Q: The target is a response regulator from Alphaproteobacteria, possibly a single domain of it: MAKILLVEDDPRIASFVTRGLKAEGHMLDIAGNGQTAMAMMRKADYPLVILDRMLPDFDGVTVCRQMRSENITARVLMLTARDA

The starting nanobody, numbered sequentially along its chain, is: DVQLVESGGGLVQPGGSLRLSCAASGRTVSNYAVGWFRQAPGKAREFVVAILADGDTFDAVSLEGRFTISRDNAKNTVYLQINSLRPEDTAVYYCASDGGREYYAFNLEPGYDYWGQGTLVTVSS

This is the structural model for those sequences.
């Protein structure tokens, strides 16, 4: 059982992903923006980060690049909406 | 039925360039994500680059910007430009398109439902 970080500001999407992951036995932390996500990743080890491309402060690509510049080696699943 | 057909693969020398094509039928490519993946001999298939419906692009950081995706809506075709070719770029290259879900992963295989049969790129001295 791994702790997953979900970076998502839309509560409908966050709820949908949370239900799926908890049903599979995963523990989940949620960050509503890129700054909060980076702060959480500096304090805890996440093997997987689910990262929305569209965040209120950064795009998700920017967060991914920042993770790598800080040597945060979590696997990243990049998520997007069809209409984005 | 959605079909994707890759072409443009072949034998190239190191340092050269190559453009691959992904011709689509059964959907309008500008309404969907299209990604390129590659599979080197003995390795898992890996993400290369994608273009999203809104025209935004995302490439794998490890490829150092040598791979560029573009789209020609009039021809319903997506291209992969590969520059500064290296022997480690030898692989079968696949294009893929998403299944029309409201939310999907775009840097991983499970985010894509339709796949071409692949085109081989061989880089040799």
């Amino acid at each position: 059982m791994a702790k997953i970080l979900l970076v998502e500001d839309d509560p409908r999407i966050a709820s949908f992903v949370t239900r799926g992951l908890k049903a599979e036995g995963h523990m989940l932390d949620i960050a509503g923006n890129g700054q909060t996500a980076m702060a959480m990743m500096r304090k805890a080890d996440y093997p997987l980060v689910i990262l929305d491309r569209m965040l209120p402060d950064f795009d998700g690509v920017t967060v991914c690049r920042q993770m790598r510049s800080e040597n945060i080696t979590a696997r990243v699943l990049m998520l997007t909406a069809r209409d984005a | 039925d959605v079909q994707l057909v890759e072409s443009g693969g072949g034998l190239v020398q190191p340092g050269g360039s190559l453009r691959l094509s992904c011709a689509a039928s059964g959907r309008t490519v500008s309404n969907y994500a299209v990604g390129w993946f590659r599979q080197a001999p003995g390795k898992a298939r890996e993400f290369v680059v994608a273009i999203l419906a809104d025209g935004d692009t995302f490439d794998a950081v490890s490829l150092e910007g040598r791979f560029t995706i573009s789209r020609d809506n009039a021809k319903n075709t997506v291209y992969l430009q590969i520059n500064s070719l290296r022997p480690e770029d030898t692989a079968v290259y696949y294009c893929a398109s998403d299944g029309g879900r409201e939310y999907y992963a775009f840097n991983l295989e499970p985010g894509y439902d339709y796949w071409g049969q692949g085109t081989l790129v061989t880089v040799s001295s």

A: All structures and effects on binding here are computed predictions, presumably reasonable but not measured.

Q: If the binder mutations Leu52 to Trp and Ala105 to Thr are the only differences, does binding remain the same?

A: No, it is predicted to fall sharply, so the start remains the reference, our best design so far. There, Leu52 in CDR2 rests against target Arg53, and Ala105 in CDR3 against target Leu77. The mutant cannot be placed reliably. Tryptophan may be too bulky, or threonine too polar beside a leucine.

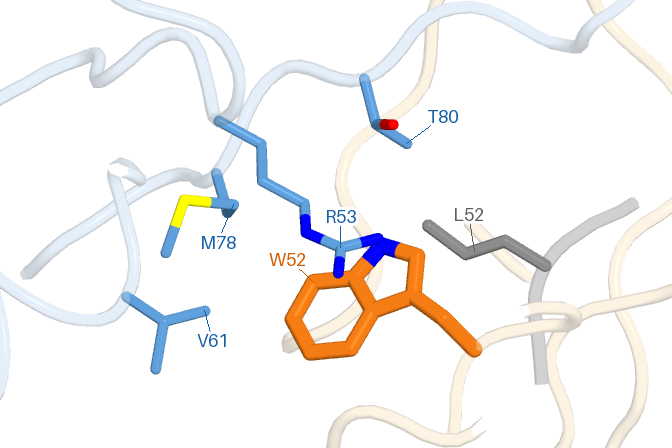
Leu52 to Trp, with the old side chain gray, the new one orange, and target residues including Arg53 and Thr80 blue. Throughout, dashed lines are the polar contacts of just the one model drawn; a bond that most other predictions lack is treated as absent in the text.

Q: Is Tyr103 to Lys bad news for binding?

A: Yes, predicted binding is weaker. This CDR3 tyrosine lies against target Ile13 and Ala81, and with lysine no dependable complex emerges. A flexible, charged chain probably covers that nonpolar patch poorly.

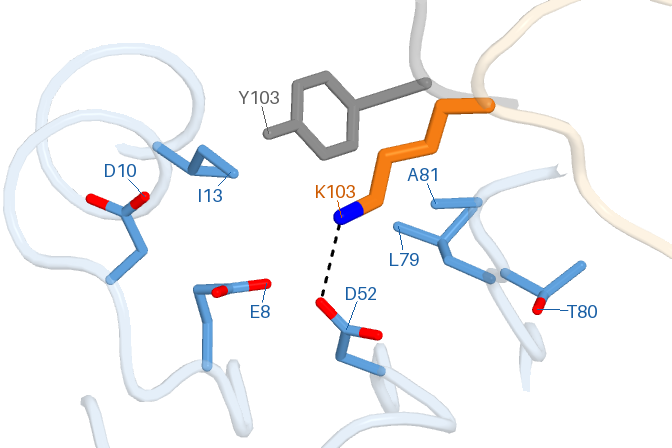
Tyr103 to Lys, with target Ile13 and Ala81.

Q: Would ordering Asn31 to Gly with Leu52 to Gln give me a better binder?

A: No, a worse one is expected. In the reference, Asn31 in CDR1 has a backbone hydrogen bond with target Arg82, and Leu52 touches target Arg53. The mutant's placement is uncertain. Glycine could loosen its loop, or glutamine could spoil the nonpolar packing.

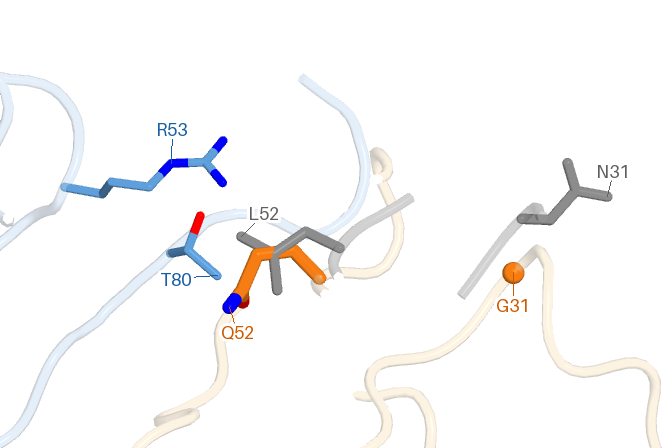
Leu52 to Gln and Asn31 to Gly, with target Arg53 and Thr80.

Q: Is the mutant with binder Asp59 to Gln and Ala105 to Val a stronger binder?

A: Yes, it is predicted to be stronger, and it becomes the reference. Binder position 59, in CDR2, has no steady target contact before or after. Val105 keeps alanine's contact with target Leu77, while binder Tyr32 eases away from target Arg82. Valine's extra carbons may fit the leucine better, but neither mutation can be credited alone.

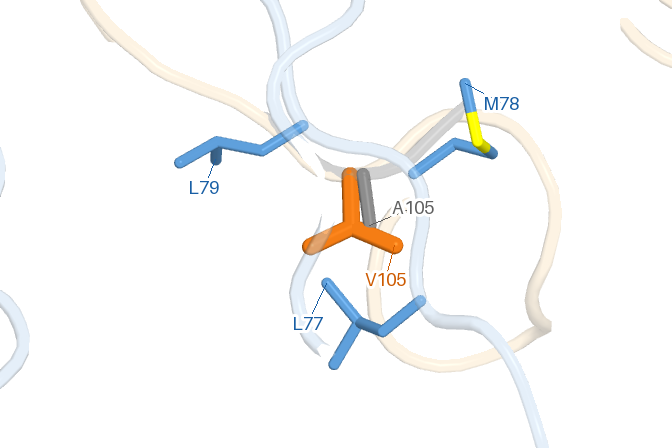
Ala105 to Val, with target Leu77, Met78 and Leu79.

Q: Does Tyr32 to Trp with Val105 to Ile improve binding?

A: No, it is a predicted regression. In CDR1, Trp32 leans on target Arg82, which tyrosine only grazes, but binder Gly100 loses its backbone hydrogen bond to that arginine. Ile105 meets target Leu77 as valine does. These contacts do not settle which mutation hurts.

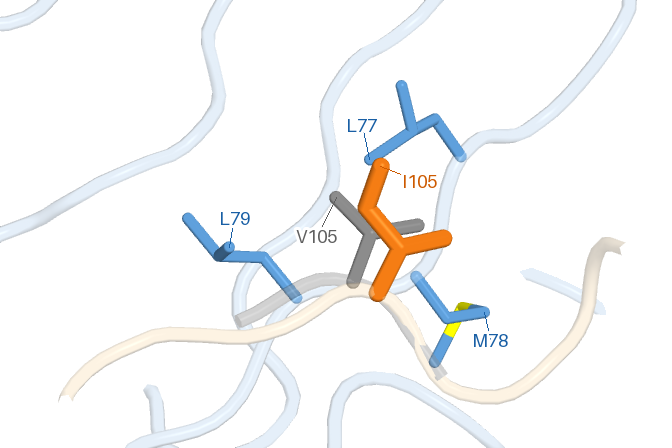
Val105 to Ile, with target Leu77, Met78 and Leu79.

Q: Do Leu52 to Ile and Leu108 to Ile leave binding unchanged?

A: No, computed binding goes down. Ile108 in CDR3 retains the contact with target Leu77, but Ile52 only brushes target Arg53 and Thr80. Binder Phe106 loses target Arg53 and Leu79, binder Phe58 trades target Met78 for Arg53, and binder Val105 gains target Met78 and Leu79. Branching closer to the backbone may unsettle the shared packing.

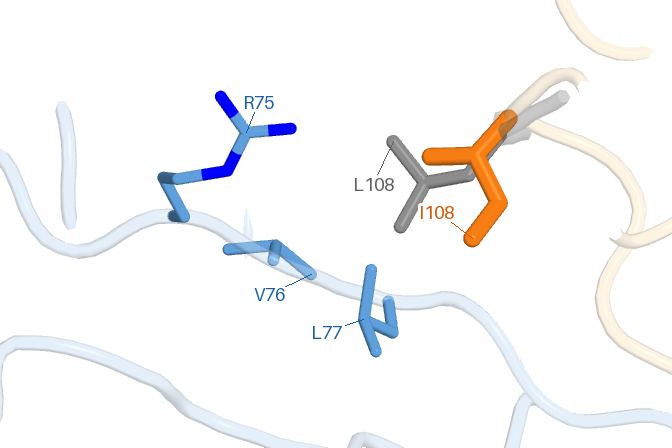
Leu108 to Ile, with target Arg75, Val76 and Leu77.

Q: With Asp56 to Asn as the only difference, does binding stay the same?

A: No, it is predicted to drop steeply. Asp56 in CDR2 forms a salt bridge with target Arg53, and the mutant has no convincing bound arrangement. Asparagine keeps the shape but removes the charge, apparently offering nothing in exchange.

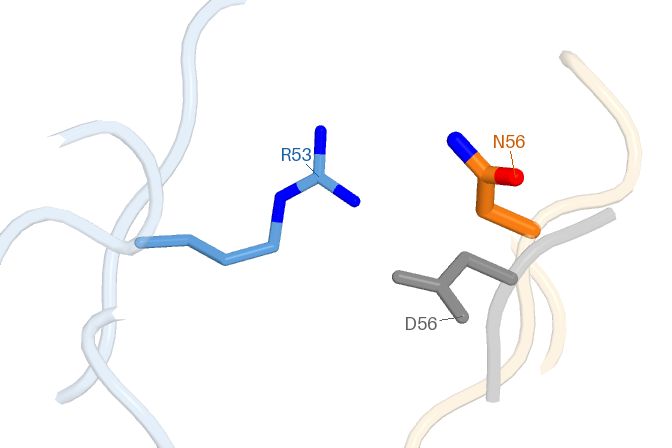
Asp56 to Asn, with target Arg53.

Q: Is Tyr32 to Trp on its own bad news?

A: No, it is predicted to be neither good nor bad, and the reference keeps tyrosine. The larger ring makes fuller contact with target Arg82, but binder Gly100 and Arg101 lose their backbone hydrogen bonds to it, perhaps an even trade. This points to Ile105 as the liability in the earlier pair.

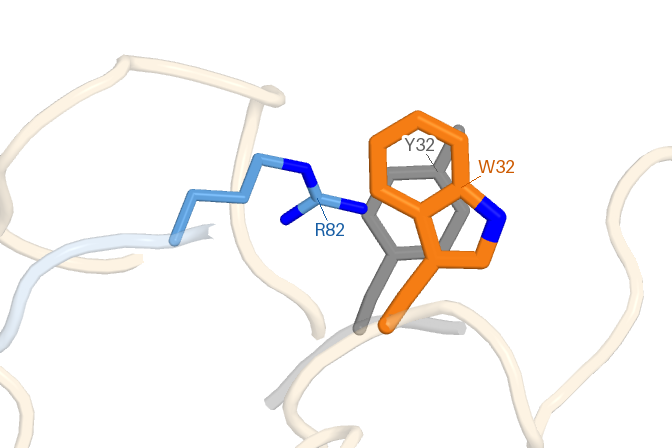
Tyr32 to Trp, with target Arg82.

Q: Would Leu52 to Asp with Tyr104 to Leu give me a better binder than I have now?

A: No, the prediction is a far worse one. In the reference, Leu52 touches target Arg53, while Tyr104 in CDR3 pairs backbones with target Thr80 and lies against Thr80 and Arg82. The mutant cannot be positioned with confidence. Aspartate could attract an arginine, but both mutations give up packing surface, which may matter more.

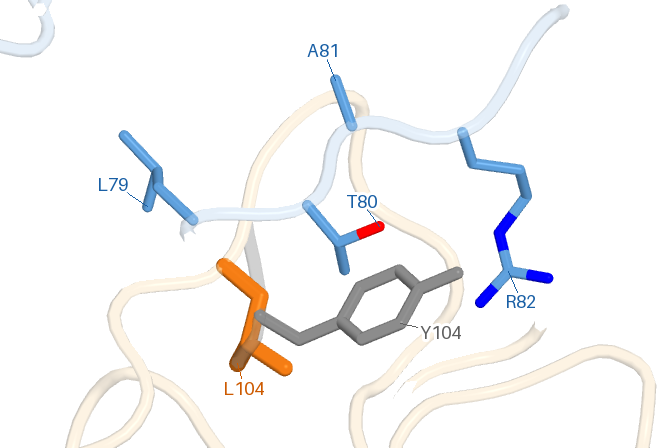
Tyr104 to Leu, with target Thr80 and Arg82.

Q: Is the Asn107 to Arg mutant a stronger binder?

A: No, it is modelled as much weaker. Asn107 in CDR3 hydrogen bonds to the backbone of target Val76 and Met78 and nestles against Leu77 and Met78. With arginine, no reliable complex appears. A short amide can both donate and accept hydrogen bonds along a strand edge, a fit that long, charged arginine probably cannot copy.

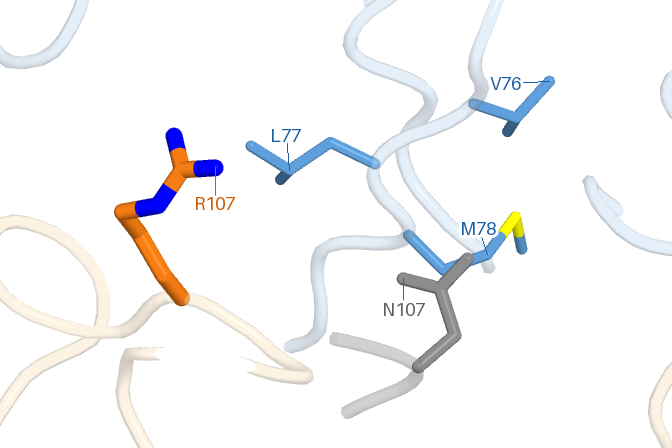
Asn107 to Arg, overlaid on the reference pose, with target Val76, Leu77 and Met78.

Q: Does Tyr103 to Gly represent an improvement?

A: No, a large predicted regression. Glycine removes the ring that covers target Ile13 and Ala81, and the binding geometry becomes uncertain. Together with the lysine result, this suggests the ring's packing matters, and glycine may also slacken the loop.

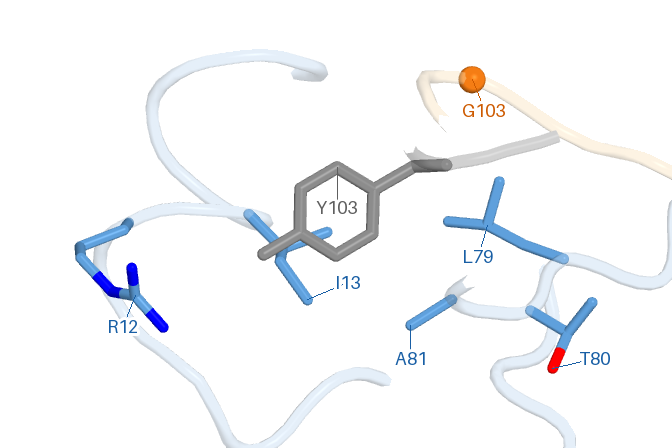
Tyr103 to Gly, overlaid on the reference pose, with target Ile13 and Ala81.

Q: Do Asp98 to Glu and Leu108 to Phe leave binding unchanged?

A: No, predicted binding goes up, and both CDR3 mutations join the reference. Glu98 preserves the salt bridge to target Arg82, and Phe108 the contact with target Leu77. Binder Tyr32 returns to that arginine as binder Tyr104 leaves it. The acid's longer reach or the ring's broader face could help, but their effects are not separated.

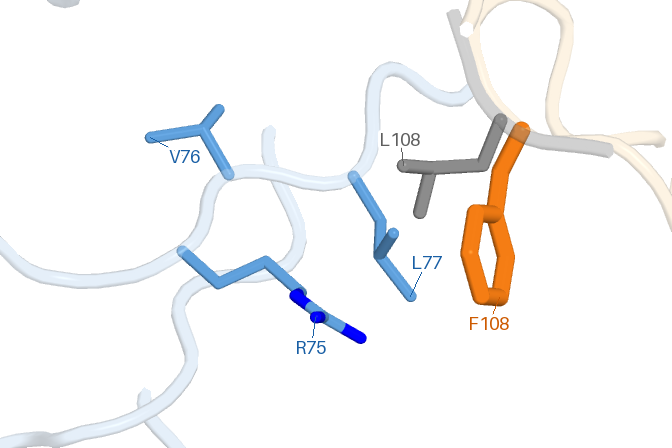
Leu108 to Phe, with target Arg75, Val76 and Leu77.

Q: If Asp56 to Tyr is the only change from this reference, does binding remain the same?

A: No, it is predicted to increase, and Tyr56 is carried forward. The salt bridge gives way to packing against target Arg53 and a hydrogen bond to target Asp59, while binder Leu52 gains contact with target Thr80. Charge therefore seems dispensable here if something replaces it: unlike asparagine, tyrosine brings a broad ring and a far-reaching hydroxyl.

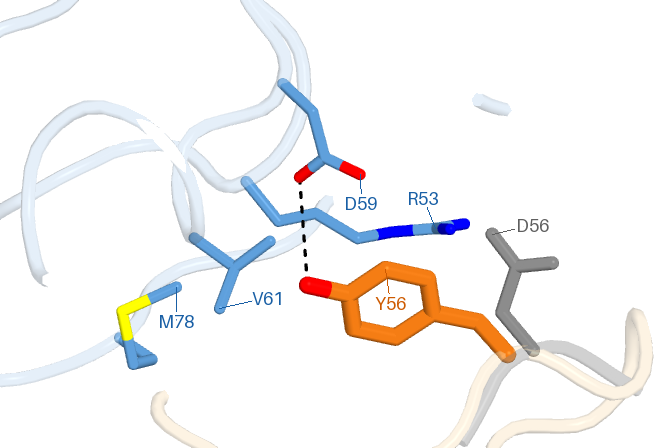
Asp56 to Tyr, with target Arg53 and Asp59.

Q: Is Tyr56 to Gln with Gly100 to Asn bad news for binding?

A: Yes, very bad news in the prediction. Gln56 hydrogen bonds to target Arg53 and Asp59 but lacks the ring's packing. In CDR3, Asn100 only skims target Arg82, and binder positions 31, 100 and 101 all lose their backbone hydrogen bonds to it. New contacts, including binder Val61 with target Arg68, apparently do not compensate. The loop may need glycine's flexibility, though the missing ring could also be responsible.

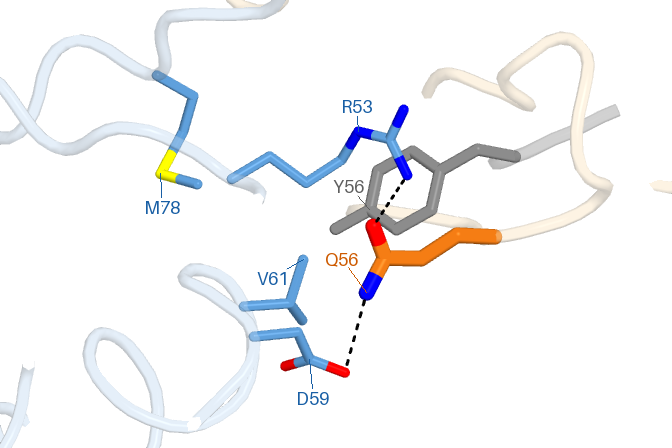
Tyr56 to Gln, with target Arg53 and Asp59.

Q: Would ordering Asp54 to Glu with Tyr103 to Ile get me a better binder?

A: No, a much worse one is expected. In the reference, Asp54 in CDR2 forms a salt bridge with target Arg53, and Tyr103 covers target Ile13, Phe16 and Ala81. The mutant has no trustworthy placement. Glutamate may overshoot, or isoleucine may fail to span the patch that a ring covers.

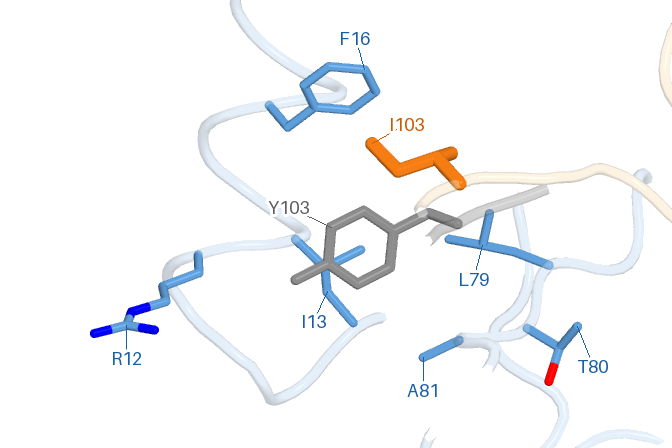
Tyr103 to Ile, overlaid on the reference pose, with target Ile13, Phe16 and Ala81.

Q: Does Asn107 to Arg make the current reference a stronger binder?

A: No, it is again predicted to be far weaker. Asn107 still bonds to the backbone of target Val76 and Met78, and arginine again leaves the complex unresolved. The gains elsewhere do not seem to make that amide expendable.

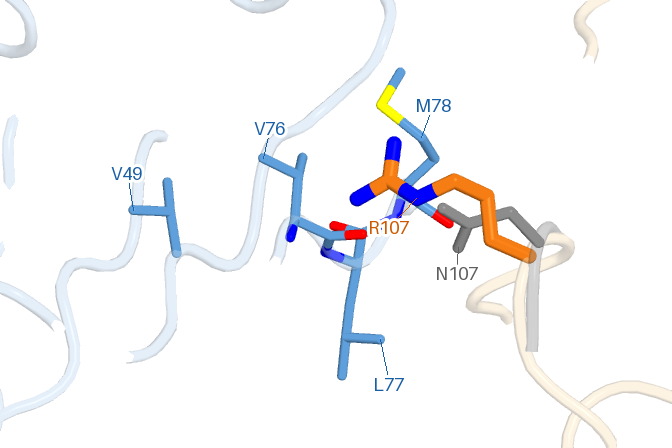
Asn107 to Arg, overlaid on the reference pose, with target Val49, Val76, Leu77 and Met78.

Q: Is Tyr56 to Phe with Arg101 to Glu an improvement?

A: No, a computed step backward. Phe56 stays against target Arg53 and adds target Val61, but has no hydroxyl for target Asp59. In CDR3, Glu101 hardly reaches target Arg82, with which Arg101 has a backbone hydrogen bond. Either missing bond could account for the decline.

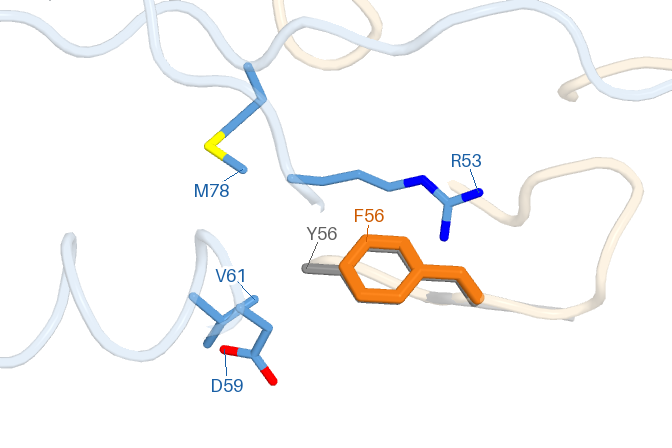
Tyr56 to Phe, with target Arg53, Asp59 and Val61.

Q: Do Phe106 to Tyr and Asn107 to Met leave binding unchanged?

A: No, predicted binding falls a long way. Phe106 in CDR3 sits among target Arg53, Met78, Leu79 and Thr80 and pairs backbones with Met78. The mutant finds no clear binding position. An added hydroxyl may fit poorly there, and methionine cannot reproduce asparagine's hydrogen bonds to the target strand.

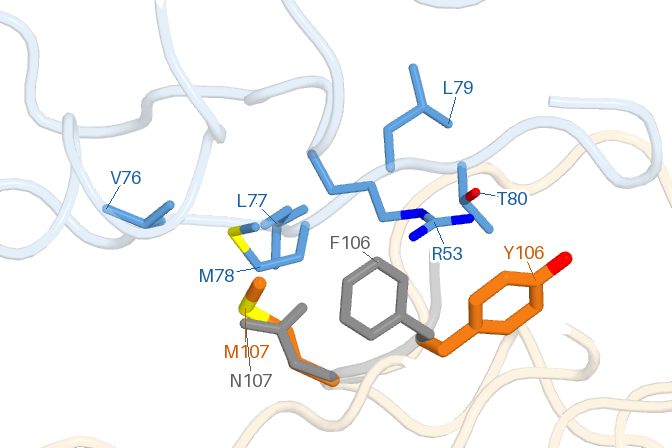
Phe106 to Tyr and Asn107 to Met, overlaid on the reference pose, with target Arg53 and Val76 through Thr80.

Q: Which design comes out best overall?

A: The one carrying Asp56 to Tyr, Asp59 to Gln, Asp98 to Glu, Ala105 to Val and Leu108 to Phe. It is predicted to bind far better than the start, with a confidently modelled interface.

Its sequence is: DVQLVESGGGLVQPGGSLRLSCAASGRTVSNYAVGWFRQAPGKAREFVVAILADGYTFQAVSLEGRFTISRDNAKNTVYLQINSLRPEDTAVYYCASEGGREYYVFNFEPGYDYWGQGTLVTVSS

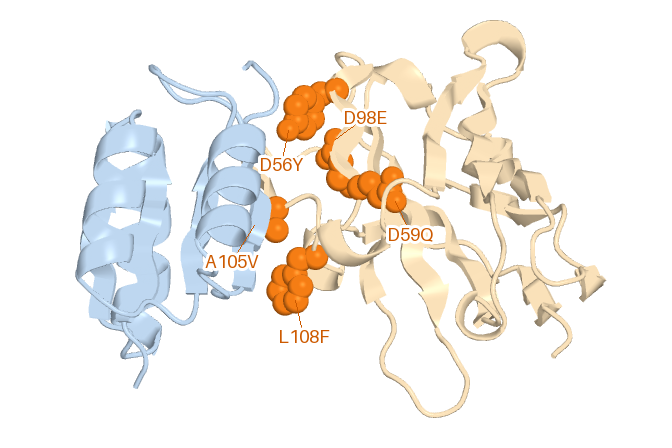
The whole final complex, with the target pale blue, the binder pale orange and side chains that differ from the start as orange spheres.

Q: What does this target want from a binder?

A: The predictions favor a CDR3 that runs along the target strand from Val76 to Ala81, held by the backbones of binder Tyr104 and Phe106 and the short amide of Asn107. They favor nonpolar cover too: binder Tyr103 over target Ile13, Phe16 and Ala81, binder Phe58 and Phe106 against target Met78, and binder Val105 and Phe108 beside target Leu77.

Two target arginines organize the rest. Arg53 takes a salt bridge from binder Asp54 and packing from binder Leu52 and Tyr56, whose hydroxyl can reach target Asp59. Arg82 takes a salt bridge from binder Glu98 and backbone hydrogen bonds from binder positions 31 and 100 to 102. Of the retained mutations, only Tyr56 shows its predicted benefit in isolation.

The predictions argue against lysine or glycine at binder position 103, arginine at 107, asparagine at 56 and probably isoleucine at 105. Replacing binder Leu52, Asp54, Gly100, Arg101, Tyr104 or Phe106 also looks risky, though that evidence comes only from paired mutations.